# Fitting a minibinder to DsrE

A tyrosine sits on a loop of the sulfur reduction protein DsrE, offering a ring to lean against and a hydroxyl to hydrogen-bond with. This DsrE, from an endosymbiont of Galathealinum brachiosum, is the target for a 93-residue minibinder.

Target sequence: MVLGLLLITNGYKEDVIGLIKAGLNKGHTVNVFMMDEGVFYCQDKDIVALNDSDKISMSLCDRSCHLRGITAEMIPQSITEGSQLQNAMMHNAADRIINI

Starting binder: MREIRAEEAIEIAKEYIREFADFDEEIAEILIRLFEKLVKEGNVYFEFRDRDGNYIRIYIYNEDGRKYRRDHDRYYRYRSRDKIILIITRRRR

Predicted structure:
Amino acid sequence: MVLGLLLITNGYKEDVIGLIKAGLNKGHTVNVFMMDEGVFYCQDKDIVALNDSDKISMSLCDRSCHLRGITAEMIPQSITEGSQLQNAMMHNAADRIINI
Amino acid sequence: MREIRAEEAIEIAKEYIREFADFDEEIAEILIRLFEKLVKEGNVYFEFRDRDGNYIRIYIYNEDGRKYRRDHDRYYRYRSRDKIILIITRRRR
């Protein structure tokens, strides 16, 4: 199945890692979109390292980054810089979405 | 709005989470632990959506941050000195 993970707050790193690992271990596709305060997860090496196969994708809201001082050079190349269009595409593709 | 005890509303919310995550026991356990953490912290918006477009929204806030969503299909509210209001909504197809 396709699991969408919408990250809008910061501070739940271990829960986020657990959800991604659990989904991937069961053979689900995991799509992650980071916005608002959730964009700070793009600076977390443990989270970014999970983006290592074609079963997972990570993207973020470019505007959320600009408002919070995160420049394009600070964003790992494995994370797609996007917009609410990418969020809408994730919502359309997902069988389940979890917002945190 | 229906008023129930906080602990009863918490257990009802956990049942909704288990039903939502019936596809994966490990994810269900993680979501339950996260929910318990959010209850302890208060004032939290927690939402799930399935592929049919049904939403399960959980609002947890204290009296300083009271918020209600319009268009609730079903909700629970507890009146207690804990001042936690739990609102669960579900939209049908």

The binder's second helix runs across target Tyr12, Asp15 and Leu19, its first strand pairs with target Ile97 and Asn99, and a loop reaches target His28 and Arg96. Nothing here has been made or measured; all structures and outcomes are computed.

Mutations are always in the binder, and each contact runs from a binder residue to its target partners.

## 1. What does Glu41→Lys/Glu47→Arg do?

Glu41, on the second helix, hydrogen-bonds to Tyr12. Glu47, on the first strand, pairs with the backbone of Asn99 and forms a further hydrogen bond to it.

Prediction: computed binding is about the same. Lys41 still bonds to Tyr12, and Arg47 keeps the pairing without the extra bond. Neither negative charge seems essential. The starting design stays.

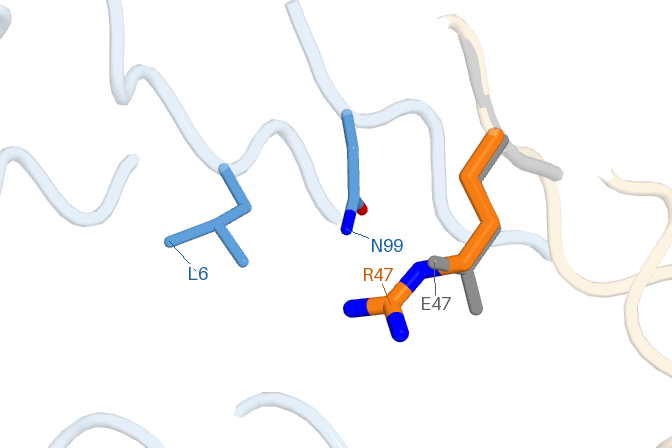
Glu47→Arg beside target Leu6 and Asn99, with the old side chain gray, the new one orange and target residues blue. Here and below, any dashes link polar atoms that lie close in one sampled model; only those that persist from model to model count as bonds in the text.

## 2. How does Ile30→Thr/Leu34→Glu/Glu47→Val/Asp50→Asn fare?

On the helix, Ile30 rests against Gly18 and Leu19, and Leu34 against Tyr12, Asp15 and Ile100. On the strand, Glu47 pairs with Asn99 and Asp50 touches Arg96.

Prediction: computed binding drops sharply. The binder has no reliable placement, so its contacts cannot be read. One plausible cause is that the helix face turns polar, with Glu34 bringing negative charge toward Asp15.

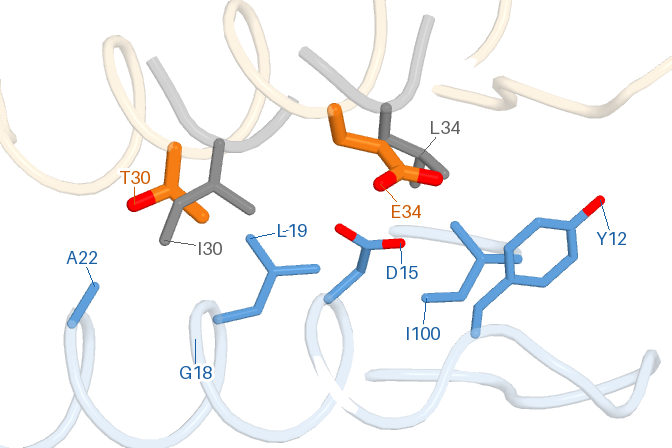
Leu34→Glu and Ile30→Thr near target Tyr12, Asp15, Leu19 and Ile100.

## 3. What follows from Phe20→Trp/Arg49→Ser?

Phe20, on the first helix, lies against Arg96 and Ile98. Arg49 pairs with the backbone of Ile97.

Prediction: there is little change in modelled affinity, and the variant is set aside. Trp20 keeps those partners and adds Ile97. Ser49 preserves the strand pairing, which probably needs no long side chain.

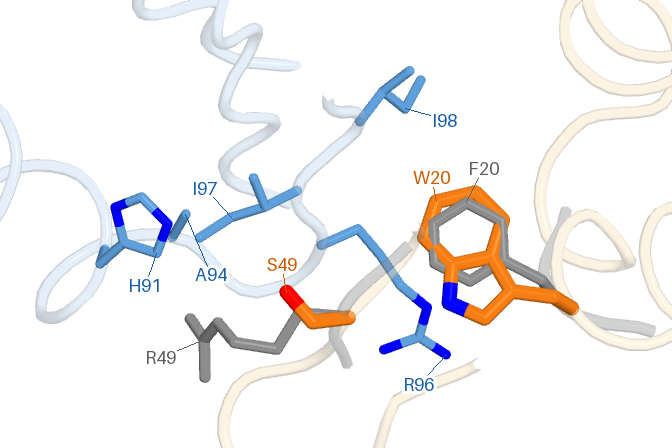
Phe20→Trp and Arg49→Ser with target Arg96, Ile97 and Ile98.

## 4. What about Ile27→Val/Leu31→Arg/Leu34→Val/Asp50→Ala?

Along the second helix, Ile27 touches Leu19, Leu31 spans Leu19 and Ile98, and Leu34 meets Tyr12, Asp15 and Ile100. Asp50 leans on Arg96.

Prediction: the variant is expected to destabilize the complex greatly, and no dependable arrangement emerges. Arg31 would bring charge into a greasy patch while the valines shrink the surface around it, a likely mismatch.

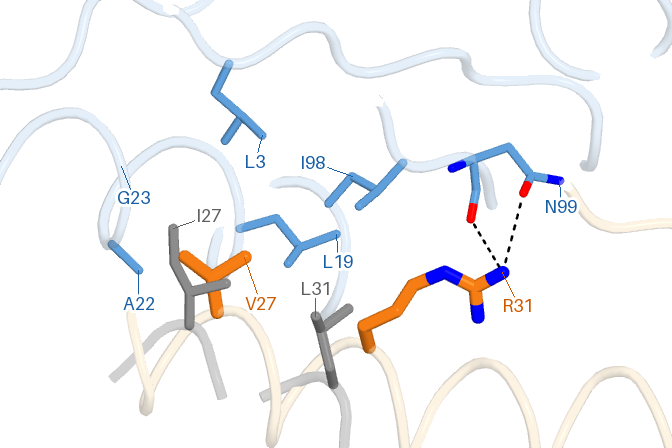
Ile27→Val and Leu31→Arg near target Leu19, Ala22 and Ile98.

## 5. Where does Phe23→Glu/Asp24→Leu/Leu38→Met/Arg51→Lys lead?

In the loop, Phe23 covers Met1, His28 and Arg96, while Asp24 forms a salt bridge with Lys26. Leu38 touches Tyr12. Arg51 has a backbone bond and salt bridge to Asp95 but sits near the similarly charged Arg96.

Prediction: computed binding holds roughly level, and nothing is carried forward. Leu24 takes over the ring's partners and Glu23 forms a salt bridge with Arg96, so the loop's changes may offset each other. Met38 stays on Tyr12, while Lys51 only grazes Asp95 and Arg96.

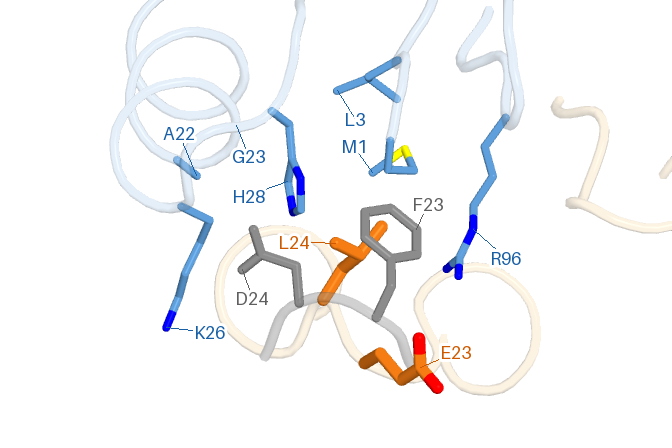
Asp24→Leu and Phe23→Glu with target Met1, Lys26, His28 and Arg96.

## 6. What happens with Ile27→Val/Leu31→Val/Glu47→Asp/Asp50→Gly?

Ile27 and Leu31 share Leu19, and Leu31 also reaches Ile98. Glu47 pairs with Asn99, and Asp50 contacts Arg96.

Prediction: modelled affinity decreases. Val27 shifts to Ala22, Val31 and Gly50 scarcely reach the target, and Asp47 stays paired. Every side chain is shorter, which probably loosens the fit, particularly over target Leu19 and Ile98.

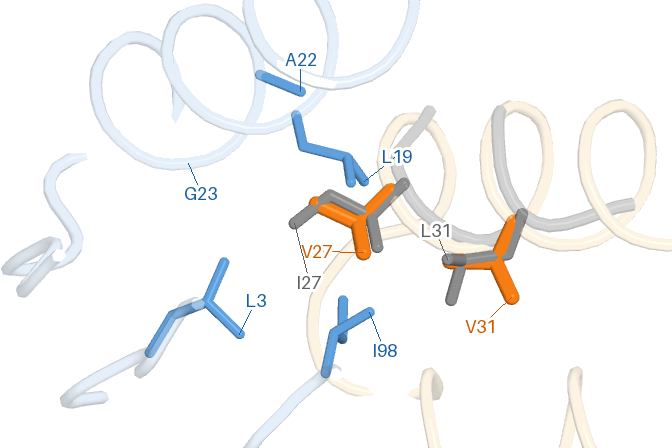
Ile27→Val and Leu31→Val beside target Leu19, Ala22 and Ile98.

## 7. How does Phe46→Met/Arg51→Lys fare?

Phe46, on the first strand, presses against Ile100. Just beyond the strand, Arg51 holds Asp95 through backbone and charge, close to Arg96.

Prediction: computed binding goes up greatly, making this the best design so far. Met46 only brushes Asn99 and Ile100, and Lys51 trades the Asp95 bonds for contact with Arg96. Binder Asp22 gains a salt bridge to Arg96.

These contacts do not readily explain so large a gain. Flexible methionine may let the strand settle, and lysine may ease repulsion, but neither mutation is tried alone.

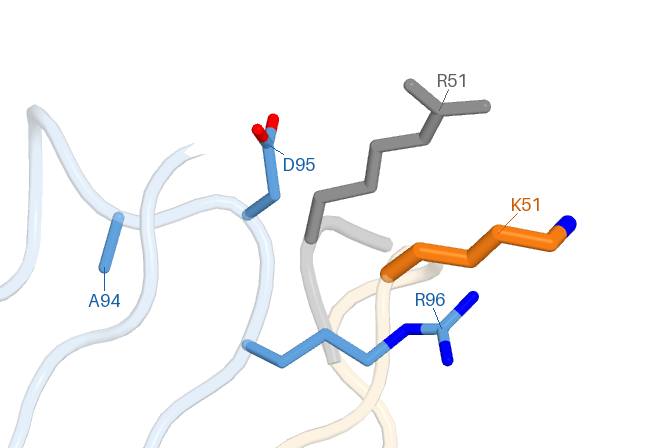
Arg51→Lys with target Ala94, Asp95 and Arg96.

## 8. What does Ala21→Phe/Leu38→Met/Arg49→Ser/Arg81→Lys do?

Loop residues Ala21 and Arg81 have no lasting target contact. Leu38 touches Tyr12. Arg49 pairs with Ile97 and now also bonds to the backbones of His91 and Ala94.

Prediction: modelled affinity increases, and all four mutations join the best design so far. Phe21 settles onto Arg96 and Ile98, as neighboring Phe20 leaves Ile98. Met38 keeps Tyr12, Ser49 keeps just the pairing, and Lys81 stays unengaged. The new ring is the likeliest contributor, though its effect is not isolated.

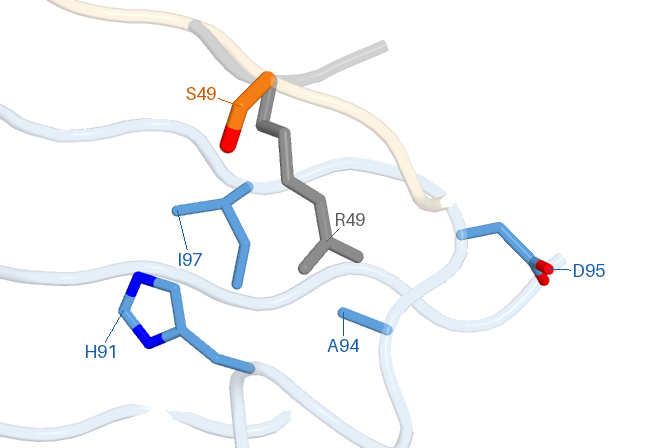
Arg49→Ser near target His91, Ala94, Asp95 and Ile97.

## 9. What comes of Arg2→Leu/Asp24→Leu?

Arg2, near the start of the chain, has no regular partner. Asp24 now hydrogen-bonds to His28.

Prediction: computed binding hardly moves, and the variant is not kept. Leu2 remains unengaged. Leu24 lies against Met1 and His28 while Phe23 loses both, suggesting that these neighbors compete for one patch.

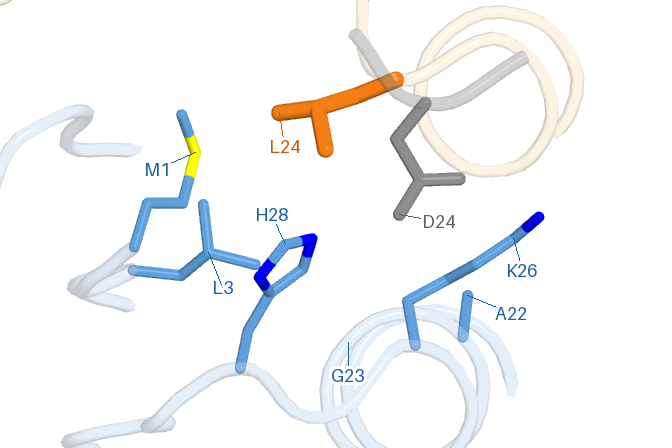
Asp24→Leu beside target Met1, Lys26 and His28.

## 10. What about Tyr45→Val/Met46→Thr?

On the first strand, Tyr45 rests on Ile8, and Met46 lightly touches Asn99 and Ile100.

Prediction: the pair is expected to destabilize the complex severely. Val45 loses Ile8, although Thr46 gains a hydrogen bond to the backbone of Asn99. Both replacements generally suit strands, so lost reach and nonpolar bulk are the more likely trouble.

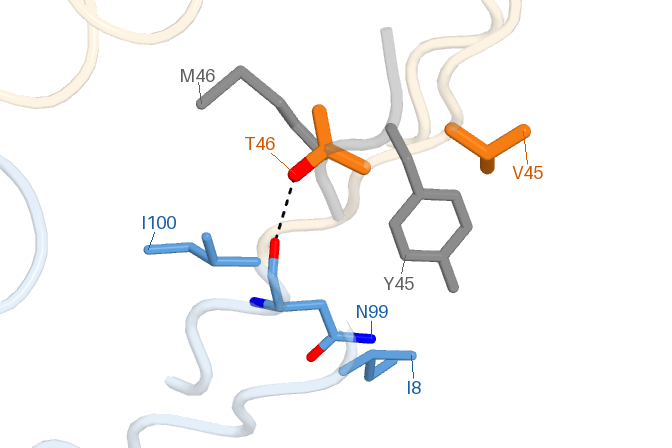
Tyr45→Val and Met46→Thr with target Ile8, Asn99 and Ile100.

## 11. What follows from Asp24→Leu/Glu25→Pro?

Asp24 bonds to His28. Glu25, at the start of the second helix, makes no consistent contact.

Prediction: modelled affinity is essentially unchanged, and neither mutation is adopted. Leu24 picks up His28 as Phe23 lets it go. Pro25 stays off the target and is probably tolerated because proline fits a helix's first turn.

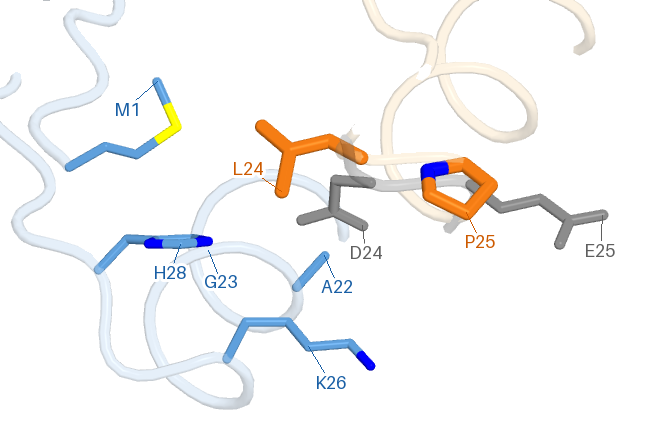
Asp24→Leu and Glu25→Pro near target Met1, Lys26 and His28.

## 12. What happens with Phe23→Glu/Glu63→Asp?

Phe23 spreads over Met1, Leu3, His28 and Arg96. Glu63, in another loop, has no steady partner.

Prediction: computed binding stays about level, leaving the best design so far in place. Glu23 makes a backbone hydrogen bond with Lys26, Asp24 leans on His28, and Asp63 remains free. Despite its broad contact, the ring appears dispensable, perhaps because the loop can adjust.

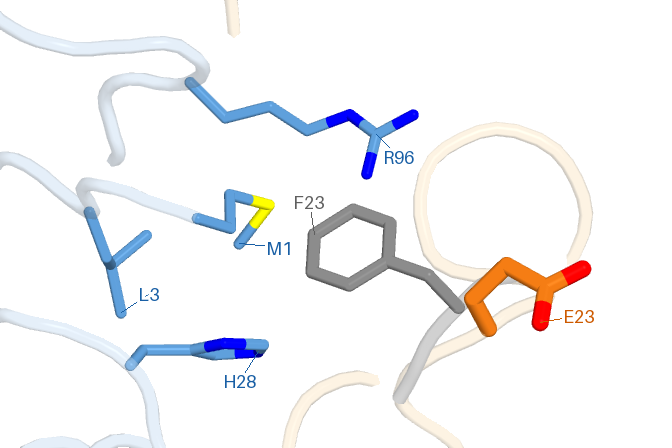
Phe23→Glu with target Met1, Leu3, His28 and Arg96.

## 13. Where does Asp24→Leu/Glu63→Asp lead?

Of these loop residues, only Asp24 engages the target, through its hydrogen bond to His28.

Prediction: the modelled complex is about as stable as before, and the variant is dropped. Leu24 covers Met1 and His28 while Phe23 gives up Leu3 and His28, apparently another even trade. Asp63 gains no partner.

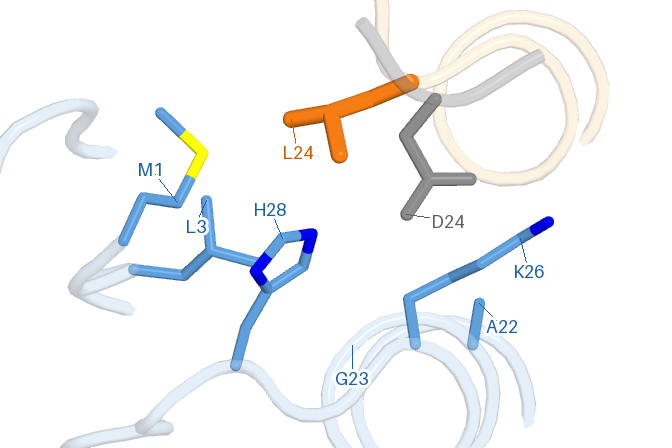
Asp24→Leu near target Met1, Leu3 and His28.

## 14. How does Phe20→Leu/Phe23→Val/Glu26→His/Glu41→Asp fare?

Phe20 lies against Arg96 and makes a backbone hydrogen bond with it. Phe23 covers Met1, Leu3, His28 and Arg96. Glu26 touches Ala22, and Glu41 bonds to Tyr12.

Prediction: modelled affinity decreases steeply. His26 and Asp41 keep their partners, but Leu20 only skims Arg96, and Val23 swaps the ring's contacts for a backbone bond with Lys26. Since losing Phe23 is tolerated elsewhere, suspicion falls on losing Phe20, or both rings together.

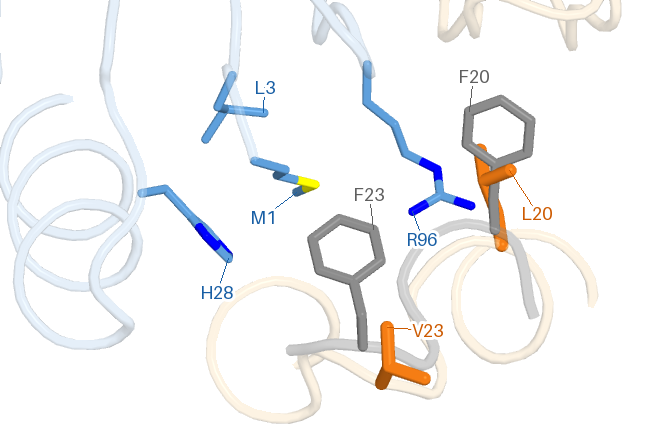
Phe23→Val and Phe20→Leu beside target Met1, Leu3, His28 and Arg96.

## 15. What does Asp24→Glu/Lys51→Met do?

Asp24 bonds to His28. In the best design so far, Lys51 lies along Ala94 and Asp95, forming a salt bridge with the latter.

Prediction: computed binding goes far down. Glu24 retains the His28 bond, Met51 hardly reaches its partners, and Phe20 comes off Arg96. Losing the positive charge may matter, but variant 7 does well without that salt bridge, so the rearrangement around target Arg96 may also count.

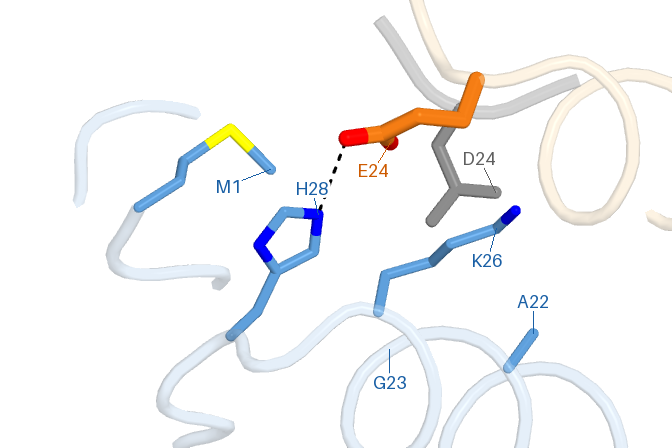
Asp24→Glu with target Met1, Lys26 and His28.

## 16. What comes of Ile27→Asn/Leu34→Met/Lys37→Ile/Met46→Gln?

Ile27 skims the patch around Leu19, and Leu34 sits among Tyr12, Asp15 and Ile100. Lys37 touches Tyr12 and forms a salt bridge with Asp15. Met46 brushes Asn99 and Ile100.

Prediction: the variant is expected to destabilize the complex greatly. Asn27 contacts Leu19, while Met34 and Gln46 keep their predecessors' partners. Ile37 loses both Tyr12 and the salt bridge. That loss, plus polar amides beside greasy surfaces, could explain the result.

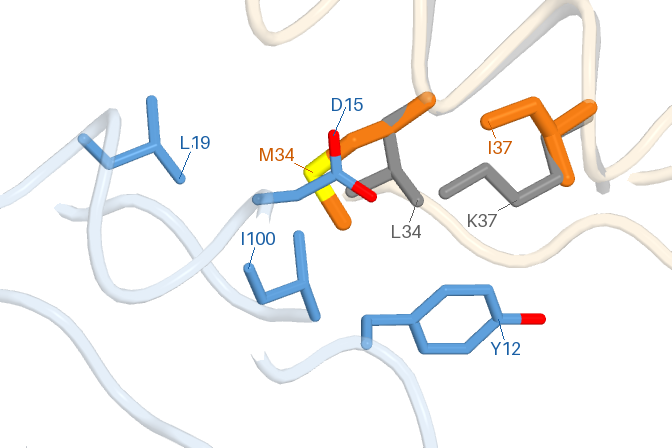
Leu34→Met and Lys37→Ile near target Tyr12, Asp15, Leu19 and Ile100.

## 17. What about Phe20→Tyr/Leu34→Arg/Met46→Leu/Phe48→Leu?

Phe20 holds Arg96, and Leu34 meets Tyr12, Asp15 and Ile100. On the strand, Met46 grazes Asn99 and Ile100, and Phe48 rests on Ile98.

Prediction: there is a large decrease in modelled affinity. Tyr20, Leu46 and Leu48 keep the old contacts. Arg34 adds a salt bridge to Asp15, but Lys37 loses its own, and both Lys37 and Met38 leave Tyr12. The arginine may be displacing useful neighbors.

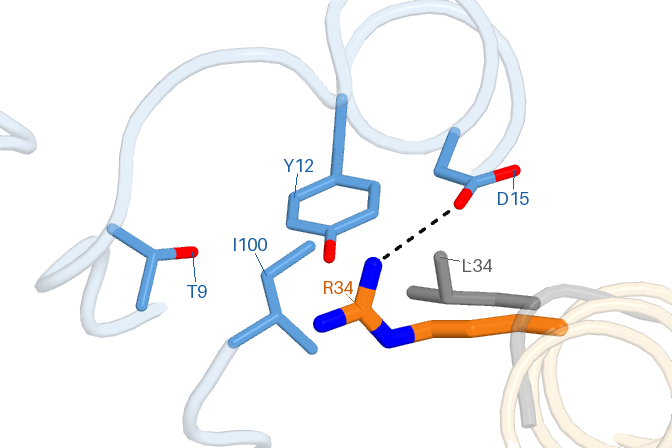
Leu34→Arg with target Thr9, Tyr12, Asp15 and Ile100.

## 18. What happens with Phe21→Val/Lys37→Arg/Met46→Gln/Lys51→Tyr?

Phe21 covers Arg96 and Ile98, and Met46 skims Asn99 and Ile100. Lys37 touches Tyr12 and bridges to Asp15, while Lys51 bridges to Asp95.

Prediction: computed binding falls sharply. Val21 loses hold of the target, and Arg37 keeps the salt bridge but leaves Tyr12. Gln46 and Tyr51 make only glancing contact. Several losses probably add up.

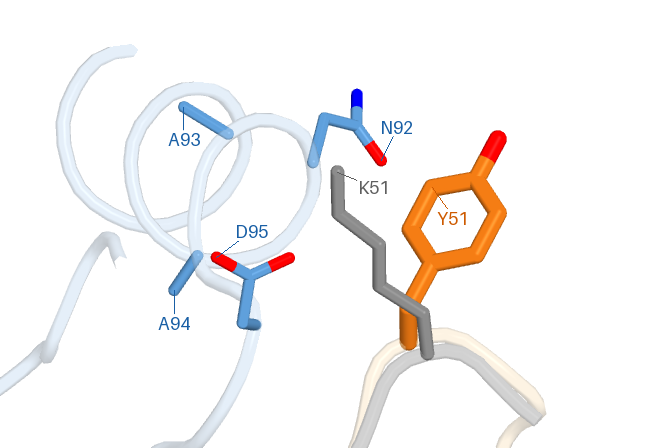
Lys51→Tyr beside target Asn92, Ala93, Ala94 and Asp95.

## What DsrE asks of a binder

The best design overall is variant 8, with predicted binding far above the start. It carries Ala21→Phe/Leu38→Met/Phe46→Met/Arg49→Ser/Arg51→Lys/Arg81→Lys.

Final sequence: MREIRAEEAIEIAKEYIREFFDFDEEIAEILIRLFEKMVKEGNVYMEFSDKDGNYIRIYIYNEDGRKYRRDHDRYYRYRSKDKIILIITRRRR

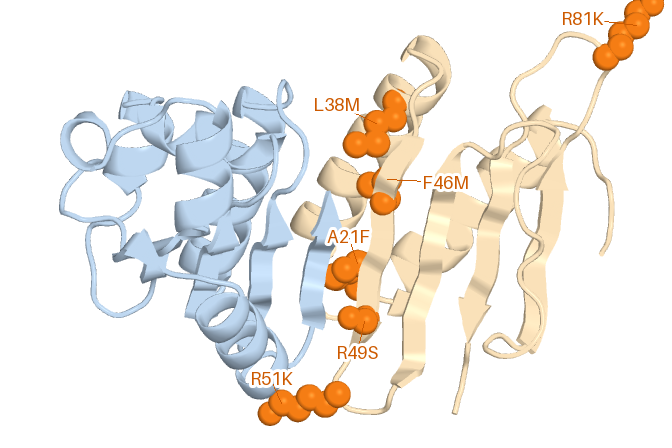
The whole final complex, with the target pale blue, the binder pale orange and side chains that differ from the start as orange spheres.

Because mutations come in groups, preferences at single positions are inferences. On the helix, the predictions favor a full nonpolar face: Ile30 and Leu31 over target Leu19, and Leu34 between target Tyr12 and Ile100. Lys37 complements target Asp15 and joins Met38 against Tyr12.

On the strand, they favor backbone pairing from binder positions 47 and 49 to target Asn99 and Ile97, with some freedom in those side chains. Around that pairing sit Tyr45 on target Ile8, flexible Met46, Phe48 on target Ile98, and positive Lys51 near target Asp95. Aromatic rings at binder positions 20 and 21 suit the surface of target Arg96 and Ile98, while positions 23 and 24 are more forgiving.

The predictions argue against shrinking or charging the helix's nonpolar face, stripping the rings from positions 20, 21 or 45, making position 46 polar, and removing the positive charge at 37 or 51. Every variant that replaces Leu34 has much weaker computed binding, even the one in which it gains a salt bridge.